User: The target is the two-component-system connector protein YcgZ, from Erwiniaceae.

Target sequence: MRNNTAGNPEAVNSSVTRLIMTSTPTQQETLGEIVVEILSAGKTLNRKSLCMSLLARADRASSAEVEQHYQKLIGLLLR

Starting nanobody, numbered sequentially: EVQLVESGGGLVQAGGSLRLSCVASGITIGRDIMAWYRQPPGNERDWVATILLDLSGYADSVKGRFTVSRDNAKNTLYLQMNSLEPEDTATYYCWDANNDIWGQGTLVTVSS

Predicted starting complex, target first:
């Protein structure tokens, strides 16, 4: 059954830290590209804008390998 | 009084299909990041699928077999599960990431 974990020490920075700490250099490069793309378009950088970008890139992927790359990042973002 | 309530779980033979539903009340889910997770017996909860607007993403283990969808008029999230395998046995949960709300789960058992 559900456990209430009130008082979870995660802050906004800890969510970003977790993503960085669990990502490979190639994943970090992709995240950097996405961050620049979002900010350059004048959009707010948050979980929703990151998720939208990753999903759109996965949808347009040119190969199964590229699609898998983005799907793994989605899983990390939402973990 | 915000709730997500899953239904549609049950016992099914390998190769079979099930459709799970997650009905939301007290919130509108149509513009939220919605996801399905599953927790196999004795294991951690694993990400299965996510939908945001008209885009969806899937874990490698379910890609091509599972489809996530949403009916905004019914405020309901769906997971269509085809070609089920014994390894898909788990309690399935829906999650609204925007509000950090989880359902109570629905058990899916796939027999070999």
């Amino acid at each position: 059954m559900r456990n209430n974990t009130a008082g979870n020490p995660e802050a906004v920075n800890s969510s970003v830290t977790r993503l960085i700490m669990t990502s490979t250099p190639t994943q970090q490069e992709t995240l950097g590209e996405i961050v620049v793309e979002i900010l350059s378009a004048g959009k707010t950088l948050n979980r929703k804008s990151l998720c939208m970008s990753l999903l759109a890139r996965a949808d347009r992927a040119s190969s199964a390998e590229v699609e898998q790359h983005y799907q793994k990042l989605i899983g990390l973002l939402l973990r | 009084e915000v709730q997500l309530v899953e239904s549609g779980g049950g016992l099914v033979q390998a190769g079979g299909s099930l459709r799970l539903s997650c009905v939301a009340s007290g919130i509108t889910i149509g513009r939220d990041i919605m996801a399905w997770y599953r927790q196999p017996p004795g294991n951690e909860r694993d990400w299965v699928a996510t939908i945001l607007l008209d885009l969806s993403g899937y874990a490698d283990s379910v890609k091509g077999r599972f489809t996530v969808s949403r009916d905004n008029a019914k405020n309901t999230l769906y997971l269509q599960m085809n070609s089920l395998e014994p390894e898909d046995t788990a309690t399935y949960y829906c999650w609204d990431a925007n509000n950090d709300i989880w359902g109570q789960g629905t058990l899916v058992t796939v027999s070999s």

Model: All structures and mutation effects here are inferred from a structure prediction model, not measured.

User: What does T50R do in the binder's CDR2?

Model: T50 rests against target L78. With arginine, the design ranks far lower, and the model cannot place the binder reliably. A long, charged side chain probably fits poorly beside this hydrophobic spot.

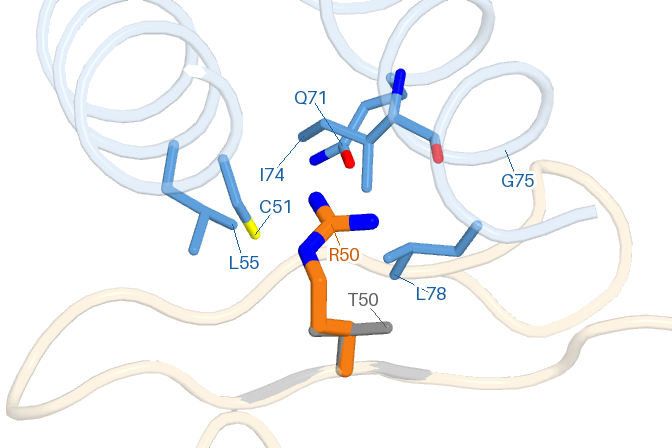
T50R laid onto the earlier pose, with the old side chain gray, the new one orange and target residues, including L55, I74 and L78, blue. Each close-up shows one of several predicted models, with close polar atoms joined by dashes; the discussion ignores those that don't recur across predictions.

User: And an uncharged replacement, T50F?

Model: This alters the same contact with target L78, and the predicted effect is strongly negative. No dependable pose emerges. Since phenylalanine is hydrophobic, size may be the problem it shares with arginine. The starting design remains the current lead.

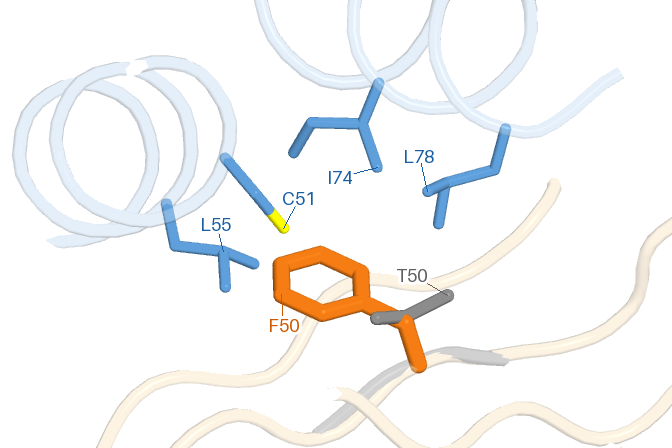
T50F laid onto the earlier pose, beside target C51, L55, I74 and L78.

User: What about L53I and G57P together in CDR2?

Model: L53 lies against target M52, while G57 only grazes target L55 and Q71. The pair ranks lower and is dropped, with no reliable pose to inspect. Isoleucine's branching or proline's rigidity could strain the loop, but this step cannot separate them.

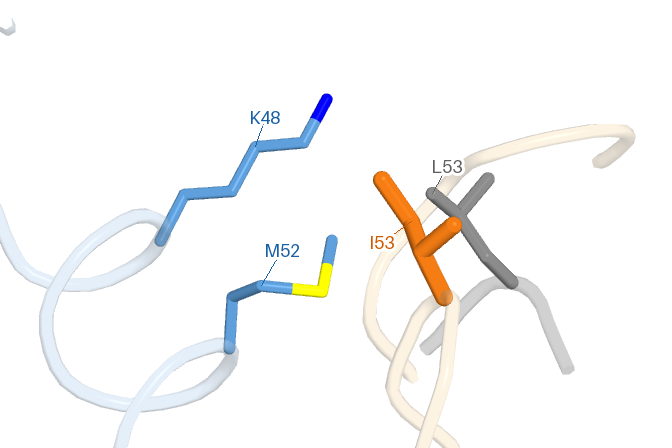
L53I laid onto the earlier pose, near target K48 and M52.

User: How does I33V in CDR1 fare?

Model: I33 touches target R47, K48, C51 and L78. The ranking is essentially unchanged, so isoleucine stays. Valine, one carbon smaller, reaches only K48 and C51, suggesting that the other contacts are dispensable in this design.

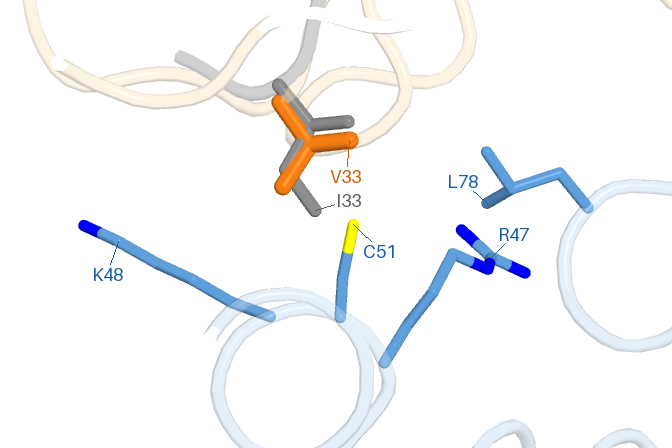
I33V with target R47, K48, C51 and L78.

User: What happens with L52Y in CDR2?

Model: L52 sits against target K48, C51 and M52. The modelled interface improves, making this the current lead. Tyrosine keeps only the M52 contact, but binder W47 now meets target L78, and binder D60 forms a salt bridge with target K72. Binder I33 loses target R47, and binder R31 loses both its backbone hydrogen bond to target K48 and its closeness to that like charge. The gain may come from these wider adjustments.

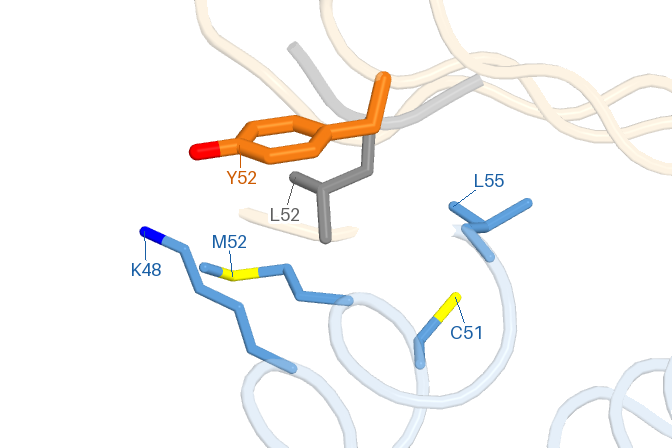
L52Y with target K48, C51, M52 and L55.

User: Suppose T50G and Y52W come next.

Model: In the current lead, T50 touches target L78 and Y52 touches target M52. This variant is less likely to bind, by the model, and is set aside. The binder docks differently: G50 hardly reaches L78, while W52 lies against target Q71, I74, G75 and L78 and hydrogen bonds to the Q71 backbone. Removing one side chain while enlarging another may favor this arrangement, though the tryptophan's new contacts do not make it a better one.

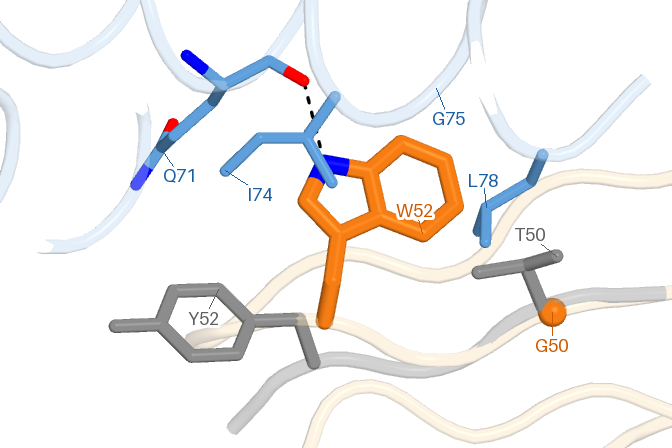
Y52W and T50G near target Q71, I74, G75 and L78, with the old binder laid onto the new pose.

User: What does I33L do?

Model: I33 now contacts target K48 and C51. The design ranks higher, so L33 joins Y52 in the current lead. Leucine touches the same residues, and the salt bridge from binder D60 to target K72 disappears. The contacts do not explain the gain, although leucine's shape may fit more comfortably.

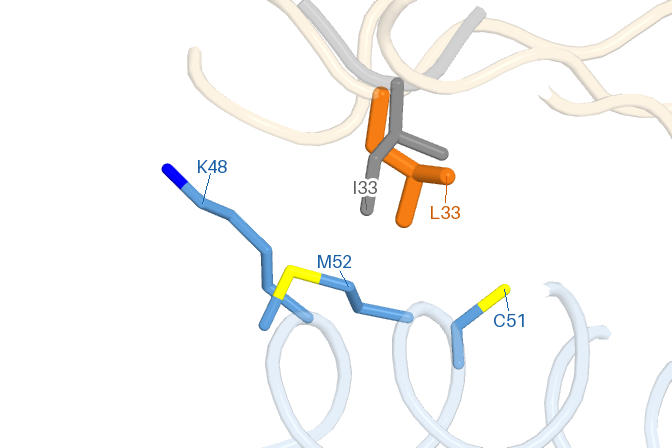
I33L with target K48, C51 and M52.

User: How about T50F combined with N98E in CDR3?

Model: T50 now sits against target L55 and L78, and N98 brushes target K48. The modelled interface deteriorates sharply, and neither mutation is kept. E98 forms a salt bridge with K48, and F50 meets target Q71, I74 and L78 in a shifted pose. Contacts form elsewhere with target L55 and Q71, but binder W47 loses target I74, and binder L55 loses target A56 and D59. Phenylalanine's bulk is the likelier cause, given its earlier result alone.

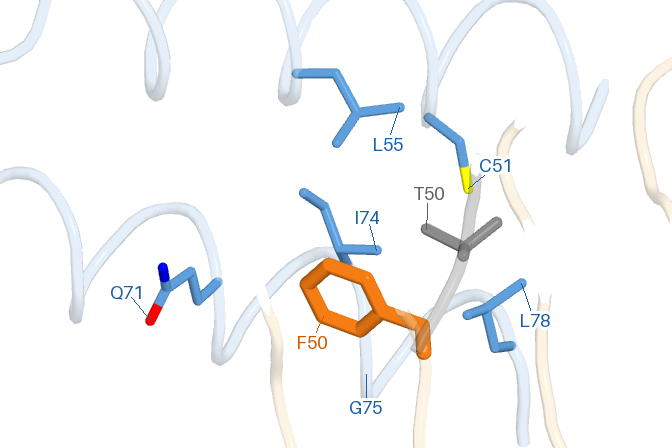
T50F with target residues including L55, Q71, I74 and L78.

User: And Y52H?

Model: Y52 leans on target M52. The predicted effect is about neutral, and the current lead keeps tyrosine. Histidine holds the same contact, so a smaller ring seems sufficient here.

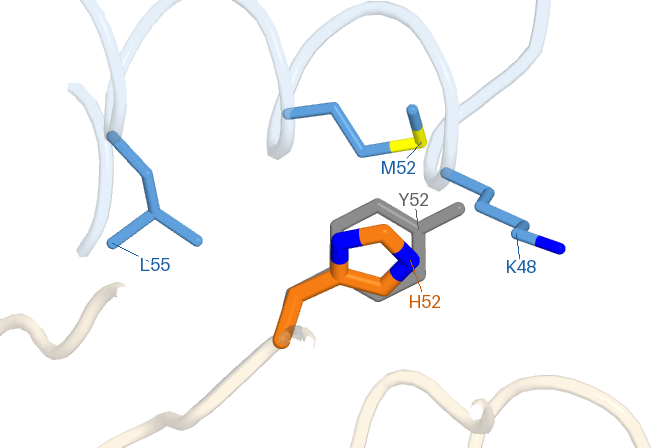
Y52H with target K48, M52 and L55.

User: What comes of pairing Y52N with G57R?

Model: Y52 touches target M52, and G57 skims target L55 and Q71. By the model, the pair is much less likely to bind, so it is dropped. In a different pose, N52 has no consistent partner, while R57 lies against target E67 and forms a salt bridge with it. Losing the ring, crowding the glycine site, or both could be responsible.

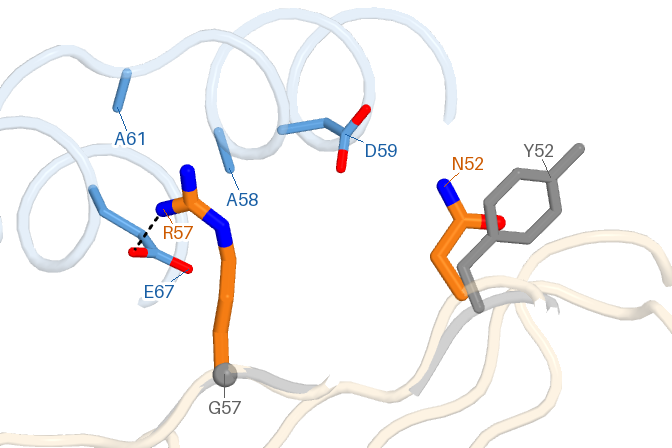
G57R and Y52N with target A58, D59, A61 and E67, the old binder laid onto the new pose.

User: What does G57R do alone?

Model: G57 makes only light contact with target L55 and Q71. The design ranks far below the current lead and has no trustworthy pose. Arginine is therefore costly even with Y52 intact, perhaps because the loop needs glycine's small size or backbone freedom.

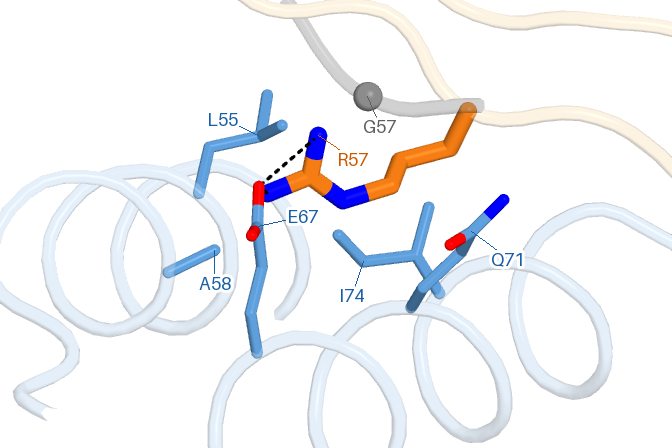
G57R with target residues including L55, E67 and Q71.

User: What about L55W in the binder's CDR2?

Model: Binder L55 nestles against target L55, A56 and D59. The mutation has a large negative predicted effect and is not kept. The binder adopts another pose, with W55 against target Q71, G75 and L78. Tryptophan is probably too large for the helical patch that leucine occupies.

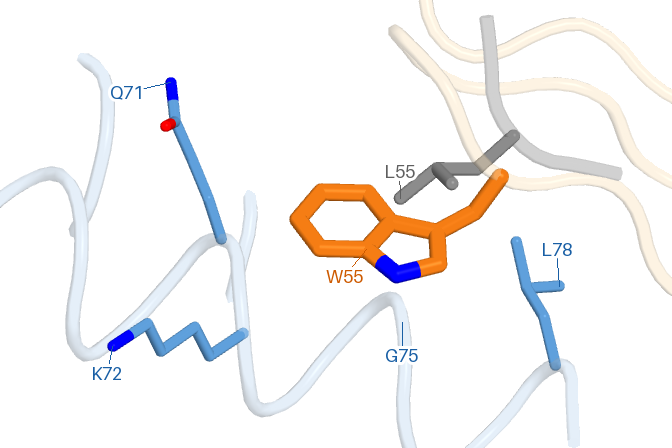
L55W near target Q71, K72, G75 and L78, with the old binder laid onto the new pose.

User: How does Y52L fare together with W95Y in CDR3?

Model: Y52 contacts target M52, and W95 rests on target R47 and L78. The predicted effect is positive, and both mutations enter the current lead. L52 touches target K48 and M52, while Y95 hydrogen bonds to R47. Binder R31 regains its backbone hydrogen bond to K48, and binder L53 meets M52 again. Tyrosine's hydroxyl may suit the polar arginine, but neither mutation is tested alone in this background, so neither gets sole credit.

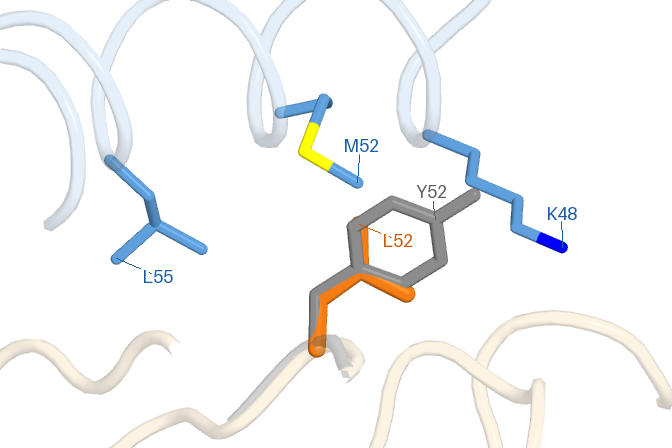
Y52L near target K48, M52 and L55, with the old binder laid onto the new pose.

User: What does L33V do at this point?

Model: L33 now touches target C51. The ranking falls steeply, so leucine stays. The model finds no convincing placement, possibly because valine is too short to support that contact. Valine matches isoleucine in the starting design, so its tolerance apparently depends on neighboring residues, perhaps including the binder's position 95.

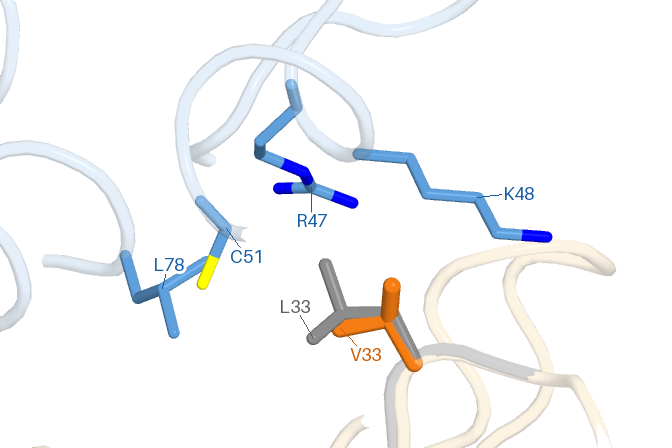
L33V laid onto the earlier pose, near target R47, K48, C51 and L78.

User: And A97D in CDR3?

Model: A97 only just reaches target R47. With aspartate the modelled interface improves, and this becomes the current lead. D97 lies against R47 and forms a salt bridge with it, while binder Y95 loses its hydrogen bond to that residue. The charge pairing plausibly outweighs the loss.

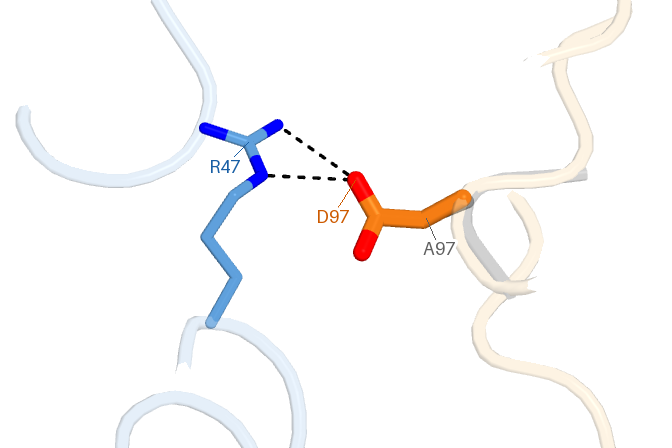
A97D with target R47.

User: What happens with D97P?

Model: D97 holds the salt bridge to target R47. Proline makes the design far less likely to bind, by the model, so aspartate is retained. P97 scarcely contacts R47, and binder R31 loses its hydrogen bond to target K48. Binder D32 gains a salt bridge to K48 and binder L52 reaches target L55, but these apparently cannot make up for the lost charge pair or a stiffer loop.

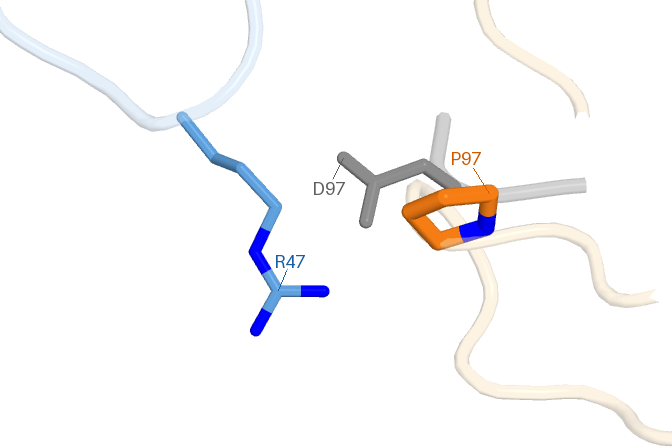
D97P with target R47.

User: How does G57R behave in this background?

Model: G57 still lightly touches target L55 and Q71. The predicted effect is again strongly negative, leaving the current lead unchanged. No reliable pose appears, which suggests a local constraint that the other mutations do not relieve.

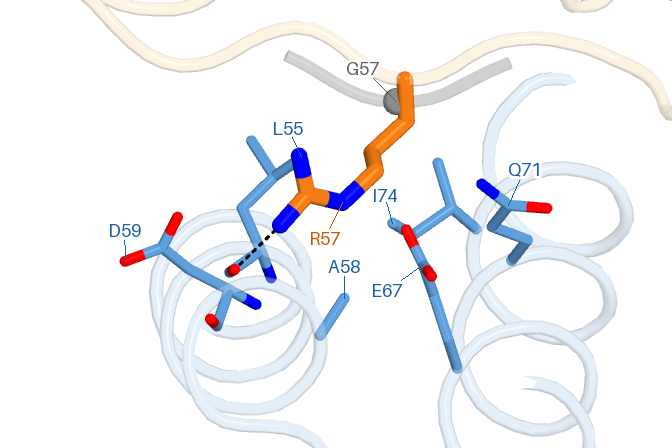
G57R with target residues including L55, D59, E67 and Q71.

User: Which design is best overall, and what does this target want from a binder?

Model: The best carries I33L, W95Y and A97D, with position 52 back at leucine. It ranks far higher than the start, and its interface is confidently predicted.

Final sequence: EVQLVESGGGLVQAGGSLRLSCVASGITIGRDLMAWYRQPPGNERDWVATILLDLSGYADSVKGRFTVSRDNAKNTLYLQMNSLEPEDTATYYCYDDNNDIWGQGTLVTVSS

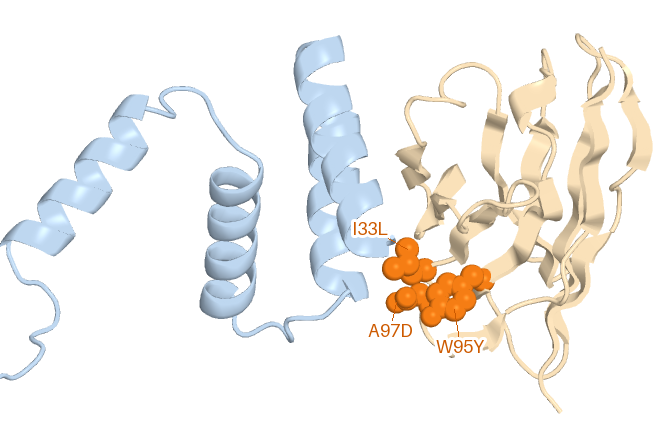
The final complex, with the target pale blue, the binder pale orange and side chains that differ from the start as orange spheres.

The predictions favor moderately sized hydrophobic side chains against the target's helices: binder L33 on C51, L52 and L53 on M52, and binder L55 on target L55, A56 and D59. Binder position 52 also accepts tyrosine or histidine in an earlier background. Binder T50 and framework residues Y37 and W47 gather around target L78, with Y37 hydrogen bonding to its backbone.

Around this core, they favor complementary polar partners, notably an acidic residue at binder position 97 for target R47. Binder K63 pairs with target E67, binder D60 hydrogen bonds to target Q68, and the backbones of binder R31 and Y58 bond to target K48 and Q71, respectively.

In the binder, they favor keeping G57 and avoiding bulky residues at 50, tryptophan at 55, proline at 97 and, in the later background, valine at 33. A new salt bridge alone is no assurance of a better modelled interface, especially when the pose moves.